# A nanobody against a bacterial LigA subunit domain protein

The target was a bacterial extradiol ring-cleavage dioxygenase LigAB LigA subunit domain-containing protein.

Target sequence: MSQYQLSRLLRDIARDAETARRCHTELPAVLENYNLDEAEKDAVKNWSIPALYDMGINPLLLLTSSMAMGTDIRAYSAALKEKRSS

Starting nanobody, numbered sequentially along the chain: QVQLVESGGGLVQAGGSLRLSCAASGRTSSINTMGWFRQAPGKEREIVGAISISDGFAYYADSVRGRVTISRDYAQNTVYLQMNSLKPEDTAVYYCAALVPVNYPGESYKVYRFYWGQGTQVTVSS

In silico complex, binder last:
């Protein structure tokens, strides 16, 4: 349910550099366009890759949106290391 | 701004090897990362692996770990995917992607966009 809205946000970030920029500079205003719960808002605010992973975000979408937001591939790999080993 | 052309796909028997190439052209000096993705029939596109252009760090998906190697040819702006011990499950269209920064002067954060190639078919027969 709210995962649909979270996925929509991440797709917008991955497809539109301006949305990604606005997530860095005016995130509350961006979030007004999405029906996210508080856990989802916190995960986006902190860009917590492990939290987004636990919420069931599509792996390709998680990777592409994270990299669009500025996460390099080394940081992405490190953030998910615990999840893949379990 | 960046164009990517994949090559090297084809038909190969299970257990065989194949080397894919991705040639980048255009404004290639700004590319941060290049990667390989694949999409099998009826499945979602997934990452195979990626390499950081600046330091050569390579990331590999668990499904291919130990069977693939990503490398680069600095002189030719080309990234390779060497695939060994191929399985029928590796049958897919393989896509190259490049991650390019979007410049926002004066800002401390980084924003990137992806460029995608058209894909090359890999078919692994049993």
């Amino acid at each position: 349910m709210s995962q649909y809205q979270l996925s929509r946000l991440l797709r917008d970030i991955a497809r539109d550099a301006e949305t990604a920029r606005r997530c860095h500079t005016e995130l509350p205003a961006v979030l007004e366009n999405y029906n996210l719960d508080e856990a989802e808002k916190d995960a986006v605010k902190n860009w917590s890759i492990p939290a987004l992973y636990d919420m069931g975000i599509n792996p390709l979408l998680l990777l592409t949106s994270s990299m669009a937001m500025g996460t390099d591939i080394r940081a992405y790999s490190a953030a998910l290391k615990e999840k893949r080993s379990s | 701004q960046v164009q990517l052309v994949e090559s090297g796909g084809g038909l190969v028997q299970a257990g065989g090897s194949l080397r894919l190439s991705c040639a980048a052209s255009g404004r290639t000096s700004s590319i941060n990362t290049m990667g390989w993705f694949r999409q099998a029939p009826g499945k979602e596109r997934e990452i195979v692996g990626a390499i950081s252009i600046s330091d050569g760090f390579a990331y590999y998906a668990d499904s291919v770990r130990g069977r693939v190697t990503i490398s680069r040819d600095y002189a030719q702006n080309t990234v390779y995917l060497q695939m060994n011990s191929l399985k029928p499950e590796d049958t897919a269209v393989y896509y190259c992607a490049a991650l390019v920064p979007v410049n926002y002067p004066g800002e401390s954060y980084k924003v990137y966009r992806f460029y995608w190639g058209q894909g090359t078919q890999v078919t692994v027969s049993s």

All the structures and binding changes here were computational predictions, and none was measured at the bench.

## CDR3 and the target helix around R21

We began with Y104P and V111N in the binder's CDR3, and this variant was predicted to bind much worse than the starting design. Y104 had rested on the target's R21, whereas proline found no steady partner. V111 had covered the target's A17, A20 and R21; asparagine hydrogen-bonded to H24 and the A20 backbone but left A17 and R21. The new polar contacts apparently could not repay the lost packing.

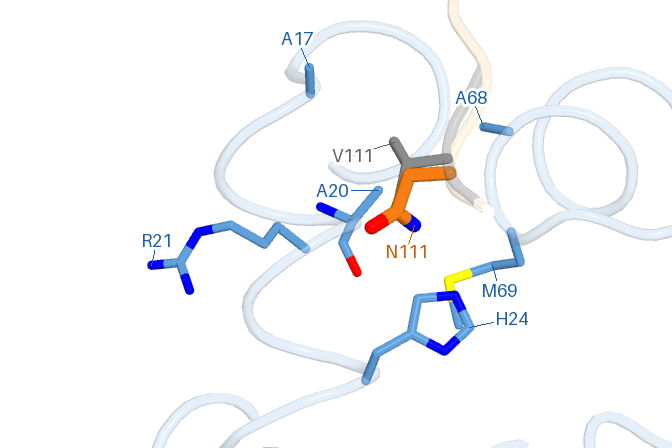
V111N near target A17, A20, R21 and H24, with the old side chain gray, the new one orange and target residues blue. Each close-up shows one of several predicted models, with close polar atoms joined by dashes; the text counts only contacts that most of the models share.

With L99K and Y109K, predicted binding was about the same. K99 still lay against the target's M67 and added a hydrogen bond to the T71 backbone. Y109 had touched the target's R21, H24 and T25, and lysine kept only H24, while the binder's E107 gained a salt bridge with R21. Gains and losses may have balanced, and we kept the starting design.

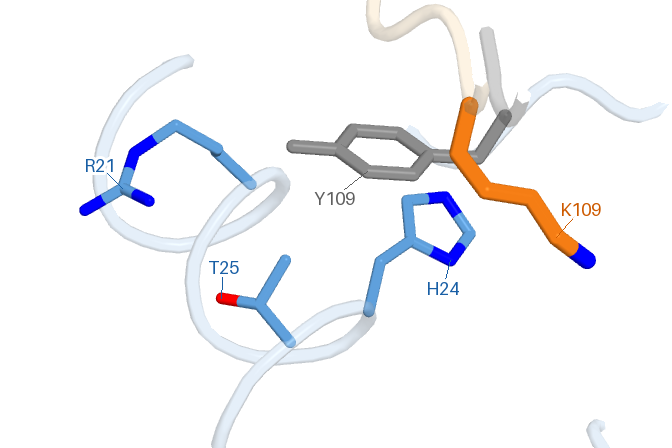
Y109K beside target R21, H24 and T25.

## CDR2 and the target's I73 and R74

Next came A50K in CDR2 and F114M in CDR3, giving what was expected to be a weaker binder. Both new side chains kept their predecessors' target partners, I73 for position 50 and T64 and M67 for position 114. Nearby, though, the binder's F57 left I73, and its D55 lost a salt bridge with the target's R74. A long, charged lysine may have crowded a spot suited to alanine.

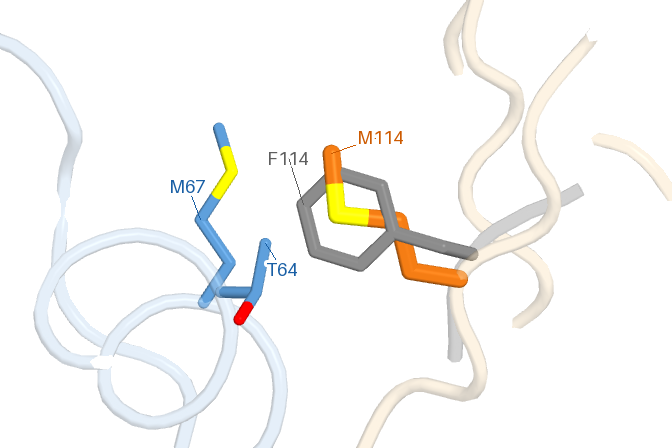
F114M with target T64 and M67.

The CDR2 variant S52L, D55E and Y59F was predicted to bind worse than the start. Leucine pressed on the target's I73, which serine had only grazed, and glutamate preserved the salt bridge with R74. F59 stayed on the target's I73 and S77 but no longer reached R84. Such modest differences did not clearly explain the result.

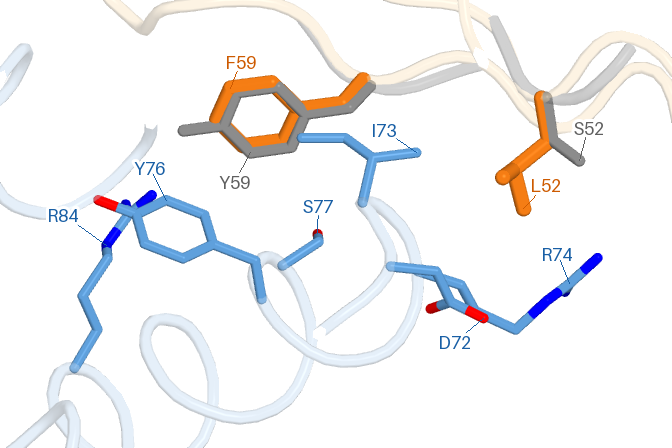
Y59F and S52L among target I73, R74, S77 and R84.

Combining D55P with Y104L gave a binder expected to be far weaker. Proline could not replace the charge that had paired with the target's R74, and leucine removed the ring that had lain on R21. The complex could not be modelled with confidence, so we had no new contacts to interpret.

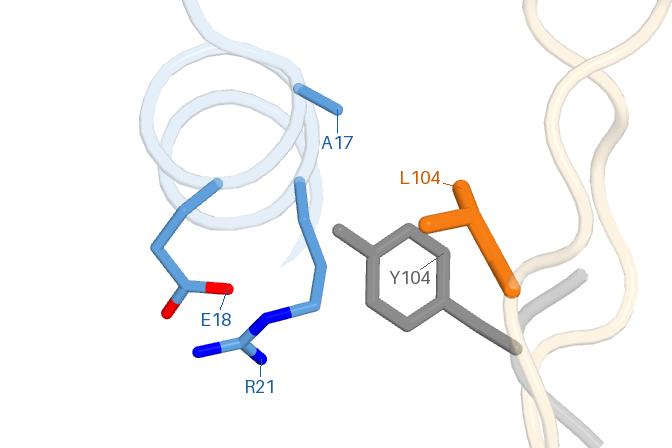
Y104L near target A17, E18 and R21.

F57Y and L99I left predicted binding essentially unchanged. Tyrosine kept the ring's contacts with the target's I73 and R74, though not S77, and isoleucine met M67 as leucine had. Both conservative edits seemed tolerated, and the starting design remained the best design so far.

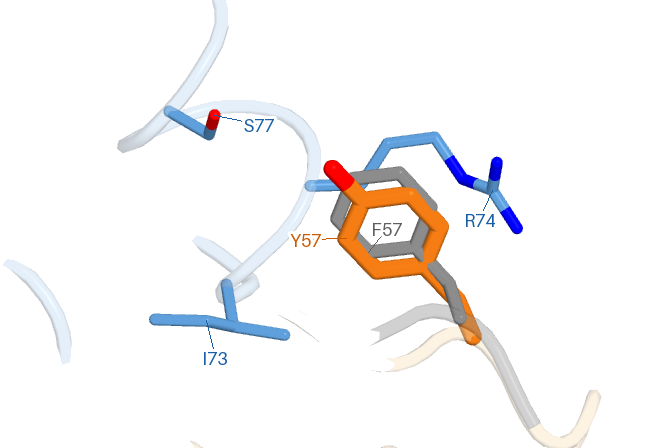
F57Y against target I73, R74 and S77.

## CDR3, CDR1 and the surface from E18 to M67

We then came to Y104R and F114L, and this variant was predicted to bind better. Arginine still lay along the target's R21, despite their like charges, and added a salt bridge with E18. R21 also gained a salt bridge with the binder's E107 and a hydrogen bond to the V102 backbone. Leucine kept phenylalanine's contact with the target's T64, with less hold on M67. The polar network was a plausible source of the gain, although neither edit was tested alone. Both were carried forward.

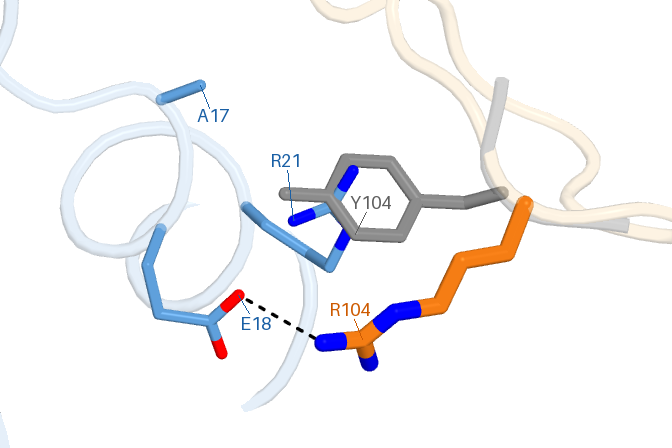
Y104R with target A17, E18 and R21.

On that background, T33V in CDR1, with L99A and S108R in CDR3, was expected to make a stronger binder. T33 by then had no steady target contact, whereas valine reached both M67 and I73. Trading a hydroxyl for a methyl group plausibly suited these greasy partners. Alanine all but gave up leucine's contact with M67, and position 108 had no steady partner before or after. The binder's framework I47 also gained the target's P59 and L60. This became the best design so far.

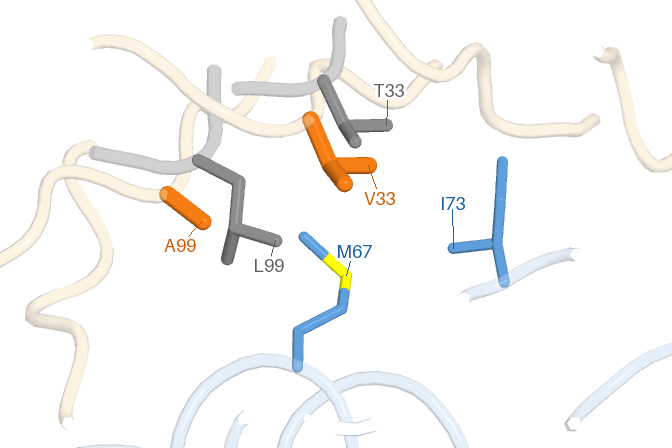
T33V and L99A beside target M67 and I73.

Adding Y112M and L114V gave a variant predicted to bind better again. Methionine kept tyrosine's packing on the target's M67 and G70 and its backbone hydrogen bond with A68, but no longer packed against A68 itself. L114 had been touching the target's T64 and M67, while valine merely brushed A14 and T64. The binder's K110 now reached G70, so slimmer side chains may have let the loop settle more comfortably. We kept both edits.

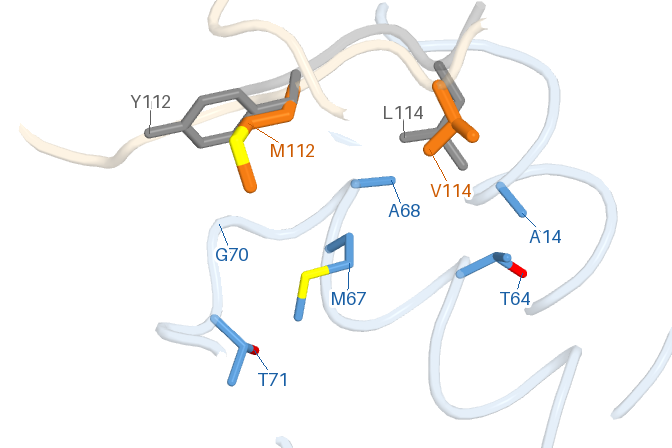
Y112M and L114V near target T64, M67, A68 and G70.

## The CDR2 rings and the CDR3 contacts

F57M with Y109K was predicted to bind far worse than the best design so far. F57 had spanned the target's I73, R74 and S77, and Y109 had rested on H24; the variant yielded no reliable model of the complex. Since Y109K had been tolerated earlier, suspicion fell on the loss of the ring at 57, although the background had changed.

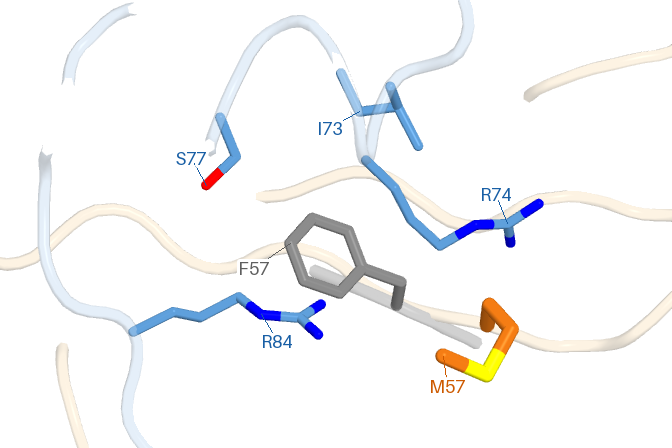
F57M near target I73, R74 and S77.

A weaker binder was also expected from F57G and Y59F. Glycine, having no side chain, gave up the target's R74 and S77 and scarcely met I73. F59 kept tyrosine's contacts with the target's I73, Y76 and S77 and added L80. That extra packing seemed insufficient to make up for the missing ring next door.

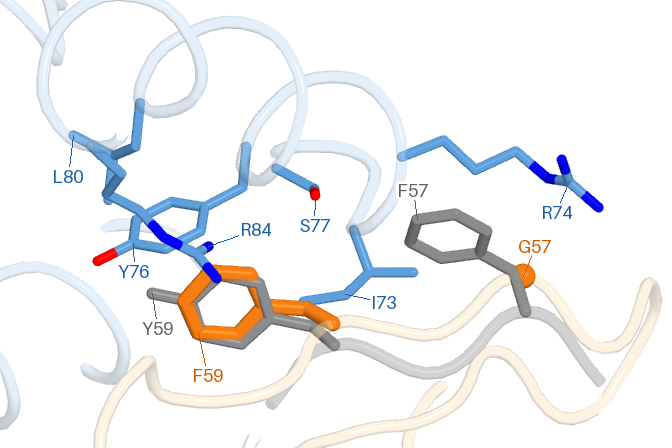
Y59F and F57G with target I73, R74, Y76, S77 and L80.

R104Y, M112Y and V114F restored three original aromatic residues, and the variant was predicted to bind worse. Y104 hydrogen-bonded to the target's E18 in place of the salt bridge. Y112 regained packing on the target's A68, and F114 on T64 and M67, but the binder's V33 lost both M67 and I73. Bulk in CDR3 may thus have cost contacts in CDR1.

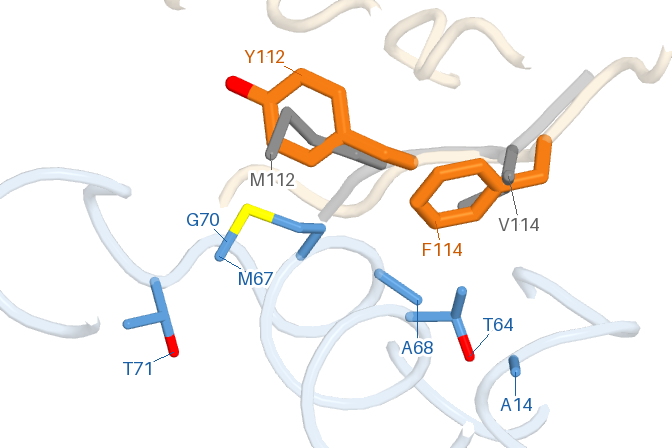
M112Y and V114F among target T64, M67, A68 and G70.

The pair S52E and V111Y was expected to produce a much weaker binder. Where serine had grazed the target's I73, glutamate packed on it and hydrogen-bonded to its backbone, but also put a negative charge near D72. Tyrosine kept valine's contact with the target's R21 and exchanged A17 for A20. The whole binder shifted, and its Y59 left I73. Charge repulsion, excess bulk or both could have been responsible.

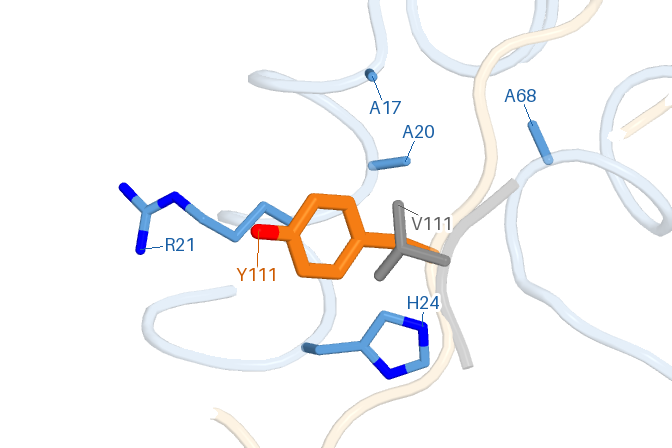
V111Y beside target A17, A20 and R21.

With F57L and Y109L, the nanobody was predicted to bind much worse. L109 still met the target's H24, but L57 held only R74, letting go of I73 and S77. The binder's V33 also lost I73, and its I47 lost the target's P59 and L60. A flat ring at 57 seemed to support packing well beyond its own position.

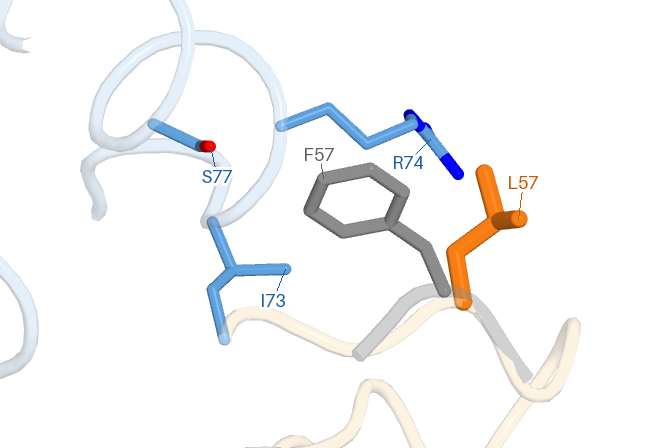
F57L with target I73, R74 and S77.

V33I and R104K made no appreciable difference to predicted binding, so neither was adopted. Isoleucine kept valine's contacts with the target's M67 and I73 and added D72. Lysine stayed on the target's R21 but lacked the salt bridge with E18. That bridge was therefore perhaps dispensable, unless the larger residue at 33 compensated.

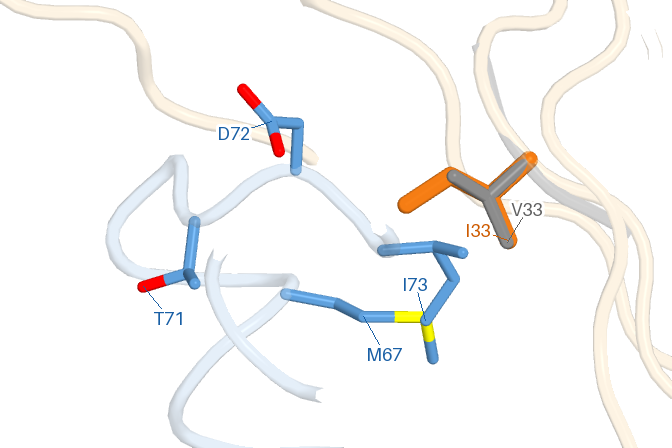
V33I near target M67, D72 and I73.

For F57I with R104Y, the expectation was a far weaker binder. Isoleucine held none of the ring's target contacts steadily, and the binder's V33 again lost I73, and its I47 lost P59 and L60. Y104 remained on the target's R21 and replaced the E18 salt bridge with hydrogen bonds to E18 and the A17 backbone. The resemblance to the F57L variant pointed toward position 57, though both edits may have contributed.

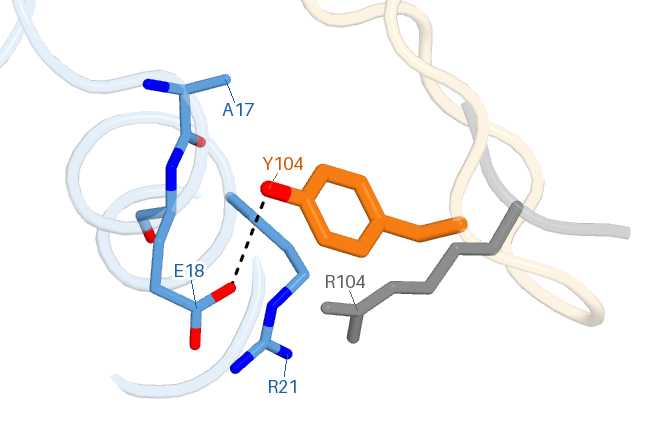
R104Y with target A17, E18 and R21.

V33T and M112Y, both returns to starting residues, were predicted to bind worse. Threonine kept the target's M67 but lost I73. Tyrosine preserved the backbone hydrogen bond with the target's A68 and packed on A68 and G70, yet left M67, while the binder's K110 lost G70. Both edits thus thinned the hydrophobic packing around M67 and I73, a likely reason for the decline.

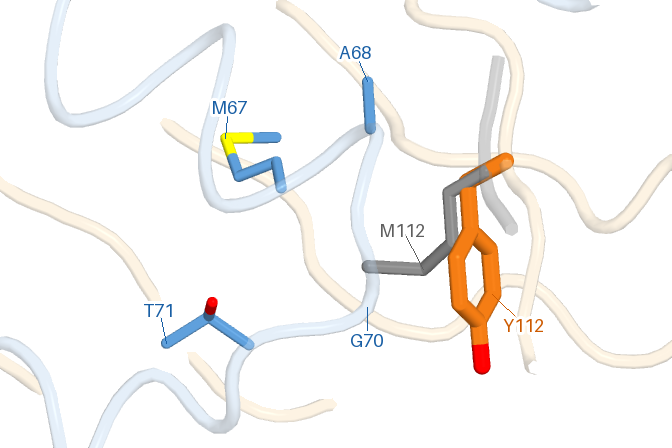
M112Y beside target M67, A68 and G70.

## The whole interface

The best design overall carried T33V, L99A, Y104R, S108R, Y112M and F114V. It was predicted to bind far better than the start, and its interface was modelled with confidence.

Its sequence was: QVQLVESGGGLVQAGGSLRLSCAASGRTSSINVMGWFRQAPGKEREIVGAISISDGFAYYADSVRGRVTISRDYAQNTVYLQMNSLKPEDTAVYYCAAAVPVNRPGERYKVMRVYWGQGTQVTVSS

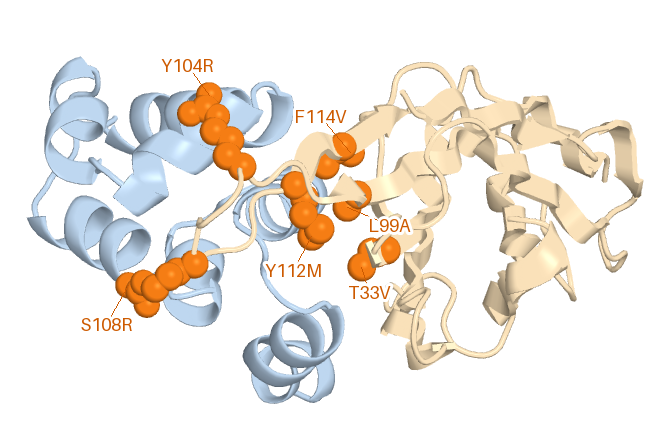
The whole final complex, with the target pale blue, the binder pale orange and side chains that differ from the start as orange spheres.

So what did this target want from a binder? Edits always came in groups, so the preferences at single positions remained inferences.

The predictions favored hydrophobic cover for the target's M67 and I73, with valine or isoleucine at binder position 33 and methionine at 112, whose backbone bonded to the target's A68. Small residues sufficed at 99 and 114. The binder's framework residues F37, R45 and I47, never edited, covered the patch around the target's L60 and L63.

In CDR2, they favored an aromatic ring at 57, against the target's I73 and R74, with Y59 alongside. Acidic binder residues met the target's arginines: D55 paired with R74, D62 with R84 and E107 with R21. In CDR3, they favored a long, positively charged side chain at 104, near the target's E18 and R21, and a compact valine at 111, against A17 and R21.

The clearest thing to avoid was a nonaromatic residue at binder position 57, since every variant with one was predicted to bind worse. The predictions also argued against variants with proline at 55 or 104, lysine at 50, leucine or glutamate at 52, asparagine or tyrosine at 111, or aromatic bulk restored at 112 and 114.